Mutating a minibinder against a leucine-rich repeat protein

The target was a leucine-rich repeat domain-containing protein from Brachyspira intermedia.

Target sequence: FQNSQSIEKLTLGKNVQTIGDQAFFTLEFLKELIIPDSVKSIGMTAFAQSETIEKITIPASLTSVGMGAFSSCPNLTTVIYYGTSPSSINNNDALMYCNKLKTLILPNADTLDAGVWSGFLGGNFTDIRKQ

Starting minibinder: GEYKFELENEEYAFTVLVEEKDGIYTITVMGKRPGGRARILLSYEVEKREDVELEDLAEKAVEDALYRVKHDPDRDPTKKRKLKQ

A model of the two together, with the target as the first chain:
Amino acid sequence: FQNSQSIEKLTLGKNVQTIGDQAFFTLEFLKELIIPDSVKSIGMTAFAQSETIEKITIPASLTSVGMGAFSSCPNLTTVIYYGTSPSSINNNDALMYCNKLKTLILPNADTLDAGVWSGFLGGNFTDIRKQ
Amino acid sequence: GEYKFELENEEYAFTVLVEEKDGIYTITVMGKRPGGRARILLSYEVEKREDVELEDLAEKAVEDALYRVKHDPDRDPTKKRKLKQ
């Protein structure tokens, strides 16, 4: 077991409800971010400029996401979202400047219509699936 | 609350994010060159002042970010400045 900075996957504790502003700013080793089902809010730029994150899983419980919470993640390709509708979260700019982000996986969505989802959270999704 | 401002000069397009919480503004300046990737150039906290408009605050933040890029290009932009008293 090496130091925690070498861990490629981070799973937060099940009782965390709030992730504050810039809480995980510029993570260097994390490839997959799984937001726990307990989390209801994420602050401004909380995970911004995370150079290694390739995939983010967002629970249905999340209702508040600060601007830029996942912004400028250059290797982020995929967001998995467990909510049913884009209106379940009130912030549209969390994913700004994620230039490789194209895939949105929606296991529980009411519709997979690209007109509904392509701009979700300020992303630019062109590969929208249920999976 | 949260606020977003878009500014630019000949070298950069800027996005300034401002969060107000408990009388404190947290300000983050993101910038990109044409064809480049957006990066955080500066982030800091200041006390809210009633005599300062948010647009002026955003313009000042961009000026400070440009000064830092020119004079300290290797500095870690993710470290917050201390609050002023």
């Amino acid at each position: 077991f090496q130091n925690s900075q070498s861990i490629e996957k981070l799973t937060l504790g099940k009782n965390v409800q709030t992730i504050g502003d810039q809480a995980f700013f510029t993570l260097e080793f994390l490839k997959e971010l799984i937001i726990p089902d307990s989390v209801k809010s994420i602050g401004m730029t909380a995970f911004a400029q995370s150079e290694t994150i390739e995939k983010i899983t967002i629970p249905a419980s999340l209702t508040s996401v600060g601007m830029g919470a996942f912004s400028s993640c250059p290797n982020l390709t995929t967001v998995i979202y467990y909510g049913t509708s884009p209106s379940s979260i009130n912030n549209n700019d969390a994913l700004m400047y994620c230039n490789k982000l194209k895939t949105l996986i929606l296991p529980n969505a009411d519709t997979l219509d690209a007109g509904v989802w392509s701009g979700f959270l300020g992303g630019n999704f062109t590969d929208i699936r249920k999976q | 609350g949260e606020y977003k401002f878009e500014l630019e000069n000949e070298e950069y397009a800027f996005t300034v994010l401002v969060e107000e919480k408990d009388g404190i503004y947290t300000i983050t300046v993101m910038g990109k060159r044409p064809g480049g990737r957006a990066r955080i150039l500066l982030s800091y906290e200041v006390e809210k002042r009633e005599d300062v408009e948010l647009e002026d605050l955003a313009e000042k933040a961009v000026e400070d970010a440009l000064y830092r890029v020119k004079h300290d290009p290797d500095r870690d932009p993710t470290k917050k400045r201390k609050l002023k008293q």

Every structure and binding outcome here came from computation, and nothing was measured.

The first trial combined E19N, A38L and I40V in the binder. Glu19 lay against the target's Met44, near the like-charged Asp21. Ala38 touched the target's Tyr97 and made a backbone hydrogen bond to Ser72, while Ile40 rested on the target's Phe25 and Gln49, its backbone bonding to the latter. One would expect this variant to bind far more weakly than the starting design, our baseline. No reliable complex emerged, and no single mutation could be blamed.

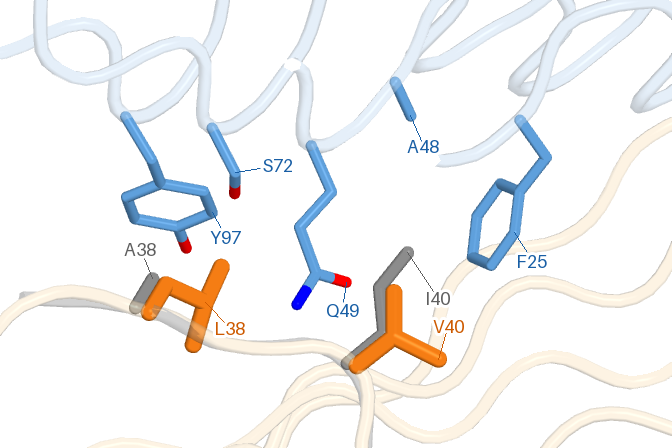
I40V and A38L beside the target's Phe25, Gln49, Ser72 and Tyr97, with old side chains gray, new ones orange and target residues blue. These views use one predicted model apiece and draw its polar contacts as dashes; the text goes by what most predictions agree on, which may be fewer bonds.

Trial 2 changed only Ile40, the neighbor of the target's Phe25 and Gln49, with I40T. Due to this mutation, the predicted interaction was severely undermined. The binder's placement became uncertain, perhaps because a small, polar threonine covers an aromatic ring poorly.

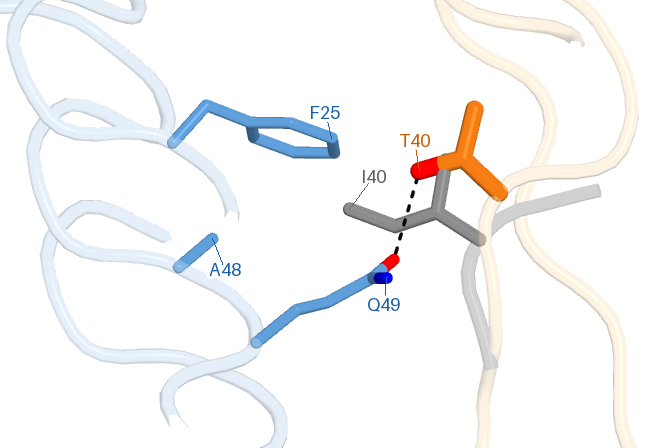
I40T with the target's Phe25, Ala48 and Gln49.

Trial 3 brought Y3W, T15F, R37I and R39N. Tyr3 grazed the target's Met67, and Thr15 hydrogen-bonded to its Tyr97. Both arginines formed salt bridges with the target's Glu51, with Arg37 also reaching Ser72 and Pro74. Predicted binding deteriorated sharply versus the baseline. There was no dependable pose; removing both positive charges near that glutamate was one possible cause.

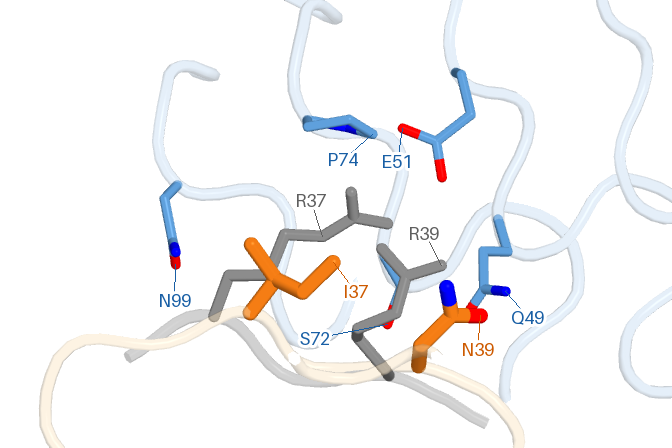
R37I and R39N, overlaid on the earlier pose, near the target's Glu51, Ser72 and Pro74.

Trial 4 was Y3K, where tyrosine only brushed the target's Met67. One would expect this variant to bind more tightly, and it became the baseline. Lysine made equally little contact, so the interface offered no explanation.

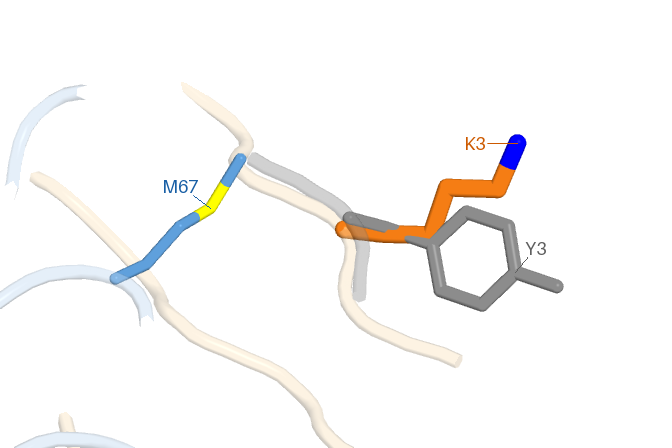
Y3K beside the target's Met67.

Trial 5, L17V, shortened a leucine nestled among the target's Met44, Met67 and Met96. Due to L17V, the modelled interaction was greatly weakened. No convincing complex formed, suggesting that this hydrophobic cluster needed leucine's reach.

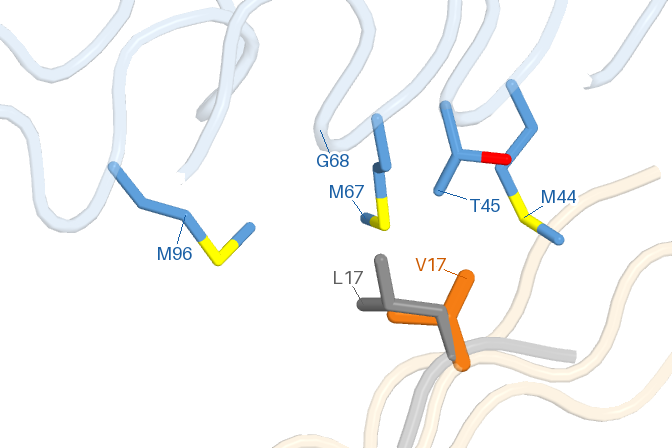
L17V, overlaid on the earlier pose, among the target's Met44, Met67 and Met96.

Trial 6 tested A38I, in the loop where alanine met the target's Ser72 and Tyr97. Predicted binding fell far below the baseline. The docking was unreliable, possibly because a side chain branching next to the backbone suited this loop poorly.

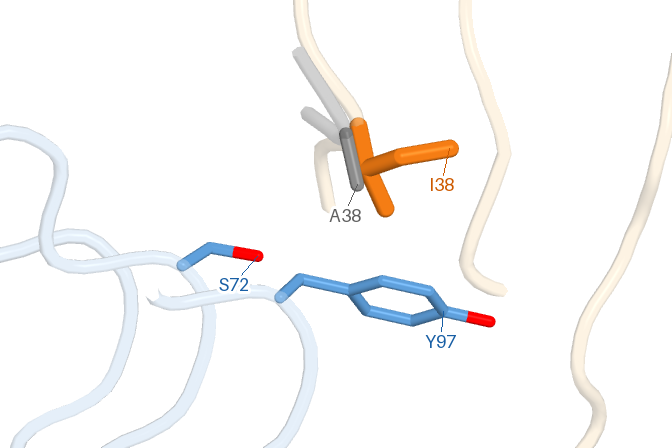
A38I with the target's Ser72 and Tyr97.

Trial 7 was T28L. Thr28 hydrogen-bonded to the target's Gln22 and leaned on its Thr45. One would expect the variant to bind more weakly than the baseline. Leucine touched the target's Thr45 and Met67, but the extra packing apparently did not repay the lost hydrogen bond.

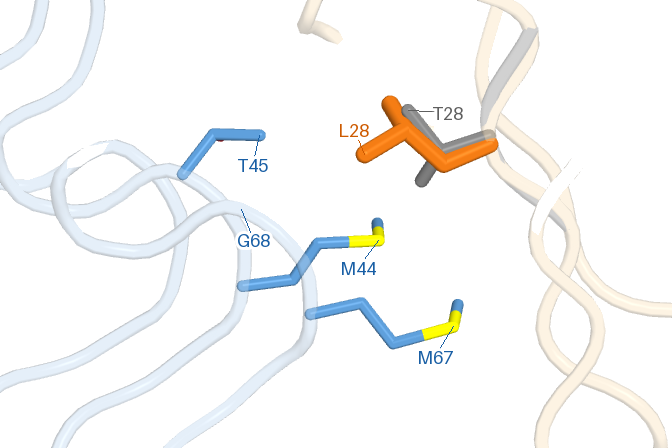
T28L near the target's Thr45 and Met67, with the old binder overlaid on the new pose.

Trial 8 joined V18R, M30L and A38W. Val18 skimmed the target's Met44, Met30 and Ala38 lay against its Tyr97, and Ala38 also bonded to its Ser72. Together, the mutations undermined the predicted interaction. All those contacts survived, although the binder's Thr78 left the target's Thr26, so the cause remained unclear.

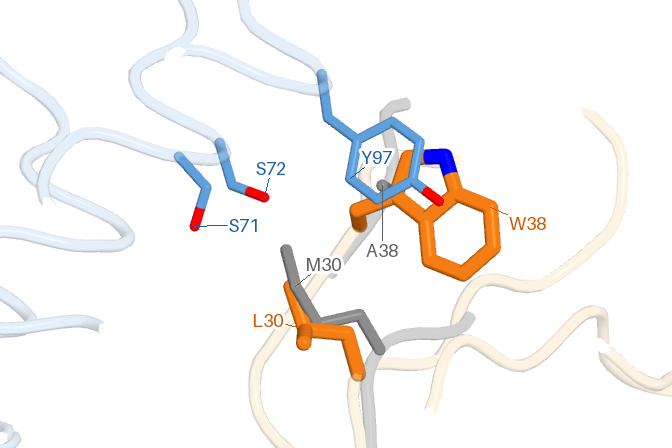
M30L and A38W with the target's Ser71, Ser72 and Tyr97.

Trial 9 comprised L17A, E19M, K32Y and K80F. Leu17 sat in the target's methionine cluster and Glu19 by its Met44 and Asp21; Lys32 had no lasting partner, and Lys80 touched the target's Gln22. Computed binding deteriorated steeply. No trustworthy pose remained, consistent with the earlier shortening of Leu17, though the other mutations may have contributed.

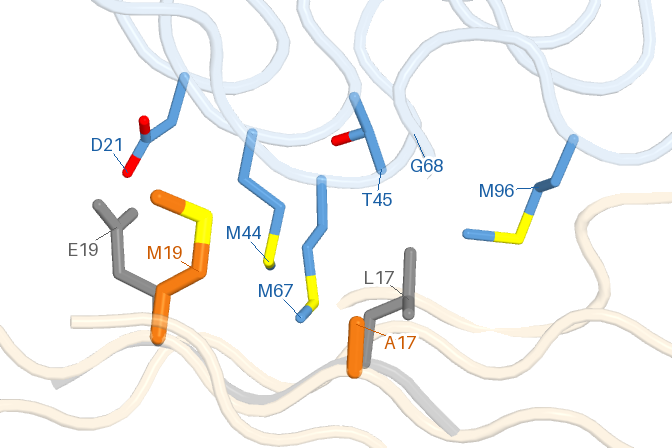
L17A and E19M, overlaid on the earlier pose, near the target's Asp21, Met44, Met67 and Met96.

Trial 10 made E2D, V18G, M30I and R39T. Glu2 lay along the target's Gly66 and Met67, bonding to the latter's backbone, and Met30 touched its Tyr97. Val18 grazed the target's Met44, and Arg39 now only brushed its Gln49 and Glu51. One would expect much weaker binding than the baseline's. The complex was poorly defined. Glycine can destabilize a strand, but these mutations could not be separated.

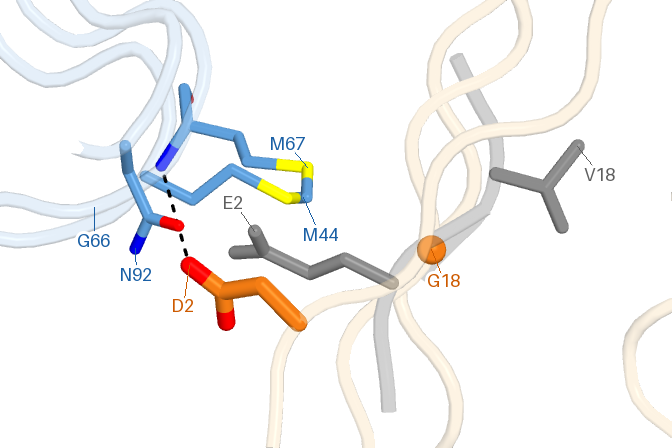
E2D and V18G with the target's Met44, Gly66 and Met67.

Trial 11 was S43A, at a serine that hydrogen-bonded to the target's Gln22 and touched its Phe25. Due to S43A, the predicted interaction was weakened. Alanine kept the ring contact but lost the bond, which probably mattered in this particular baseline.

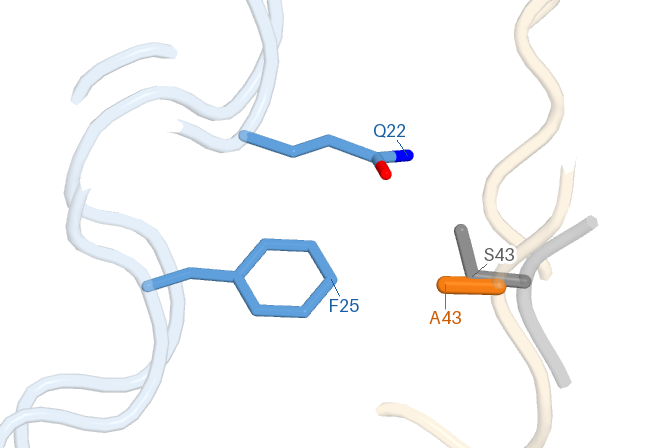
S43A with the target's Gln22 and Phe25.

Trial 12, R39A, removed an arginine in marginal contact with the target's Gln49 and Glu51. Modelled binding dropped drastically, leaving no reliable pose. Such faint contacts did not explain this; the arginine may have supplied useful nearby charge or supported its own strand.

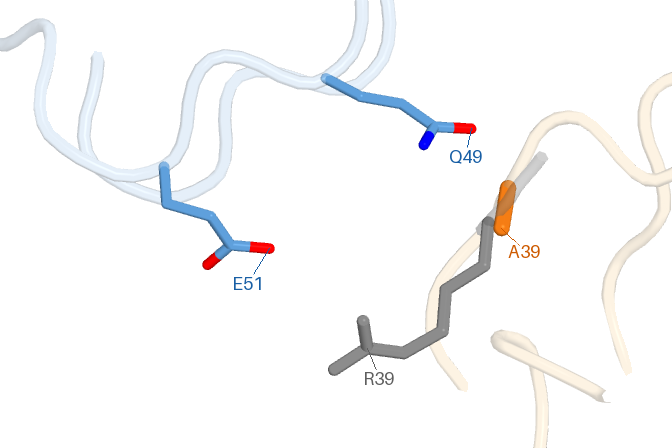
R39A with the target's Gln49 and Glu51.

Trial 13 combined E2Q, E19S and S43G. Glu2 met the target's Gly66 and Met67, Glu19 its Met44 and Asp21, and Ser43 its Gln22 and Phe25. One would expect this variant to bind more tightly, and all three mutations entered the baseline. Gln2 kept the bond to the target's Met67, Ser19 hydrogen-bonded to its Asp21, and Gly43 made little contact. The binder's Thr26 and Ile27 gained contacts with the target's Gln22, and its Thr28 a hydrogen bond to the target's Thr45. Relieved charge repulsion and a closer-fitting strand were plausible reasons, though neither was isolated.

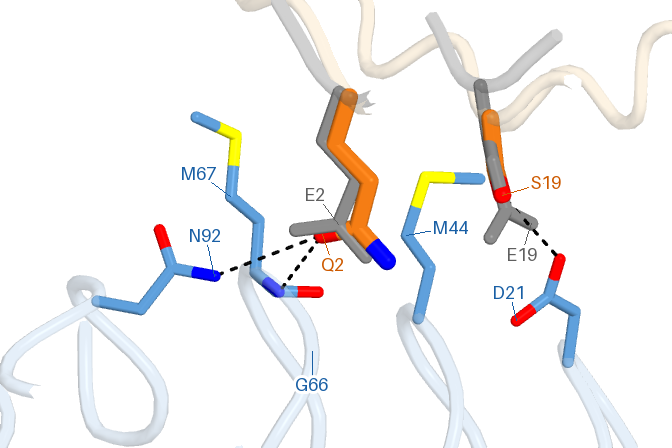
E2Q and E19S with the target's Asp21, Met44 and Met67.

Trial 14 introduced T28V, R37D, I40Y and T78R. Thr28 bonded to the target's Gln22 and Thr45, and Arg37 paired with its Glu51. Ile40 covered the target's Phe25, Ala48 and Gln49, and Thr78 touched its Phe25 and Thr26. Due to these mutations, the predicted interaction was badly undermined. Asp37 found the target's Asn99 and Arg78 took over the salt bridge, but Tyr40 packed only on the target's Phe25, and the binder's Val28 and Ile27 made no bonds to its Gln22. The new polar contacts apparently could not compensate.

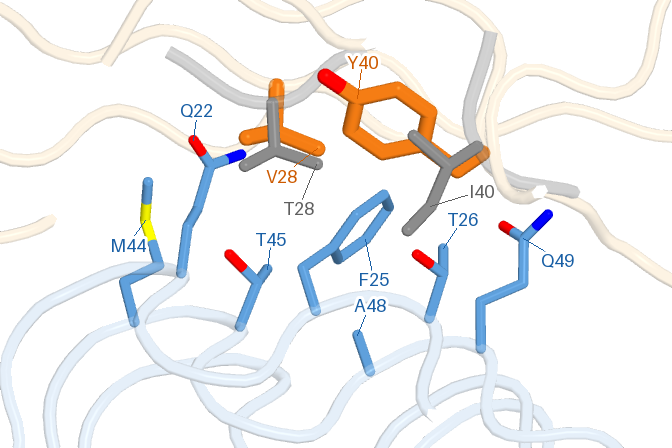
I40Y and T28V with the target's Gln22, Phe25, Thr45 and Gln49.

Trial 15 made T26D, T28Q, M30Q and G43Q. Thr26 touched the target's Asp21, Gln22 and Met44, and Thr28 bonded to its Gln22 and Thr45. Met30 lay on the target's Tyr97, while Gly43 skimmed its Gln22 and Phe25. Predicted binding deteriorated greatly, with no credible pose. Placing an acid beside the target's Asp21 was one suspect among several.

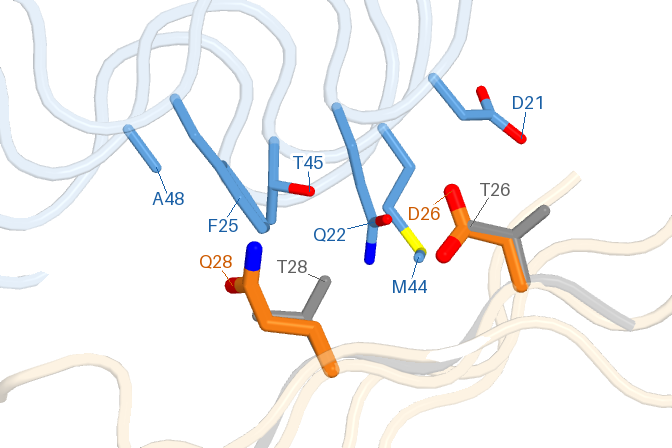
T28Q and T26D, overlaid on the earlier pose, near the target's Asp21, Gln22 and Thr45.

Trial 16 grouped R37I, I40V and G43Y. Arg37 met the target's Glu51 and Pro74, Ile40 its Phe25, Ala48 and Gln49, and Gly43 lightly touched its Gln22 and Phe25. One would expect far weaker binding than the baseline's. The binder had no settled placement; lost charge, reduced packing and crowding could each have contributed.

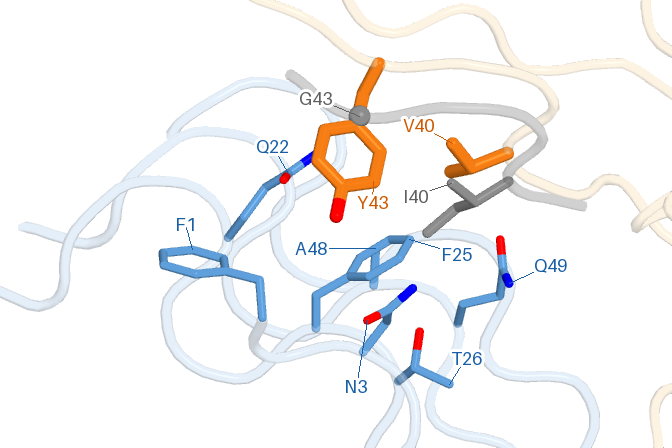
I40V and G43Y with the target's Gln22, Phe25 and Gln49.

Trial 17 revisited A38I in the updated baseline, where alanine still met the target's Ser72 and Tyr97. Due to A38I, the computed interaction was weakened, though less severely than before. Isoleucine kept the tyrosine contact but lost the backbone hydrogen bond, again suggesting a poor fit for the loop.

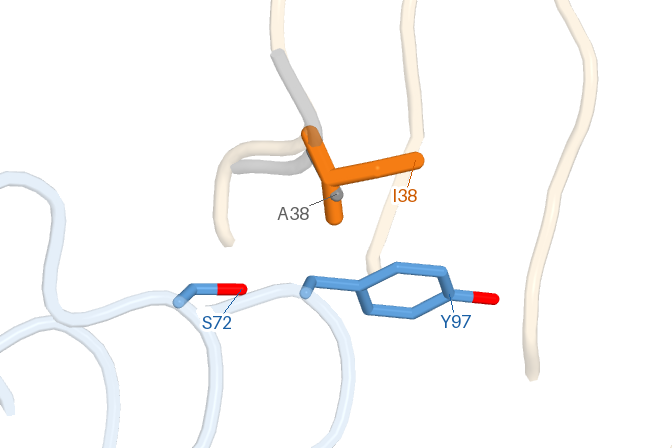
A38I beside the target's Ser72 and Tyr97.

Trial 18 combined Q2D, L42G, G43A and E50D. Gln2 bonded to the backbone of the target's Met67, Gly43 grazed its Gln22 and Phe25, and Leu42 and Glu50 had no stable target partners. Predicted binding improved over the baseline, and all four were kept. Asp2 preserved the bond and Ala43 rested on the target's Phe25, while the binder's Thr26 left the target's Met44. Alanine may have suited position 43 now that the neighboring strand held the target's Gln22 more fully, but no mutation could be credited alone.

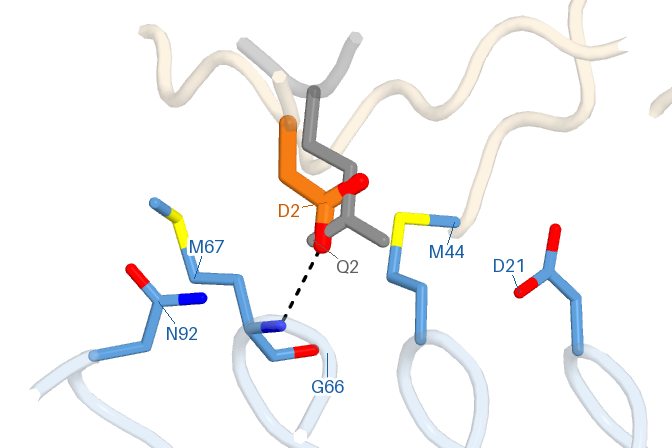
Q2D with the target's Gly66 and Met67.

That was the best design overall, confidently modelled and predicted to bind far better than the start. It carried E2D, Y3K, E19S, L42G, S43A and E50D.

Final sequence: GDKKFELENEEYAFTVLVSEKDGIYTITVMGKRPGGRARILGAYEVEKRDDVELEDLAEKAVEDALYRVKHDPDRDPTKKRKLKQ

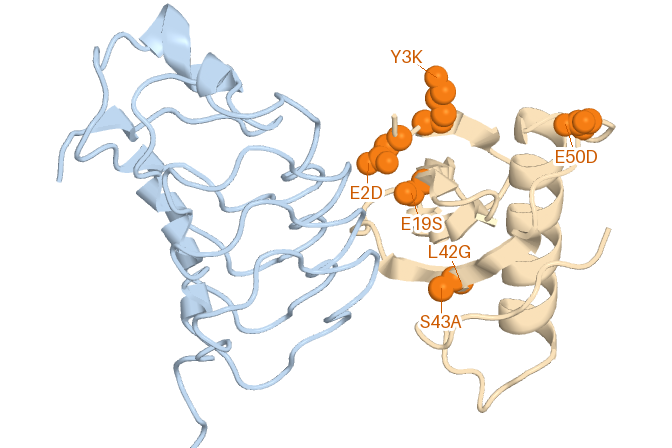
The final complex, with the target pale blue, the binder pale orange and side chains differing from the start as orange spheres.

So what did this target want? The predictions favored substantial aliphatic side chains at two binder positions: Leu17 among the target's methionines, and Ile40 against its Phe25, Ala48 and Gln49. They favored small hydroxyl residues, Thr28 for the target's Gln22 and Thr45 and, on less direct evidence, Ser19 for its Asp21. The binder's Thr15, Met30 and Ala38 surrounded the target's Tyr97, and its Asp2 held the backbone of the target's Met67. Positive charges at Lys4 and Arg37 met the target's Asp93 and Glu51, respectively. The binder's Arg39 and Lys3 were also preferred, despite scant contact.

The predictions argued against shrinking binder positions 17 or 40, losing the hydroxyl at 28, putting isoleucine at 38 or stripping Arg39. More tentatively, since these came only in combinations, they disfavored bulk at position 43 and acidic side chains facing the target's Asp21.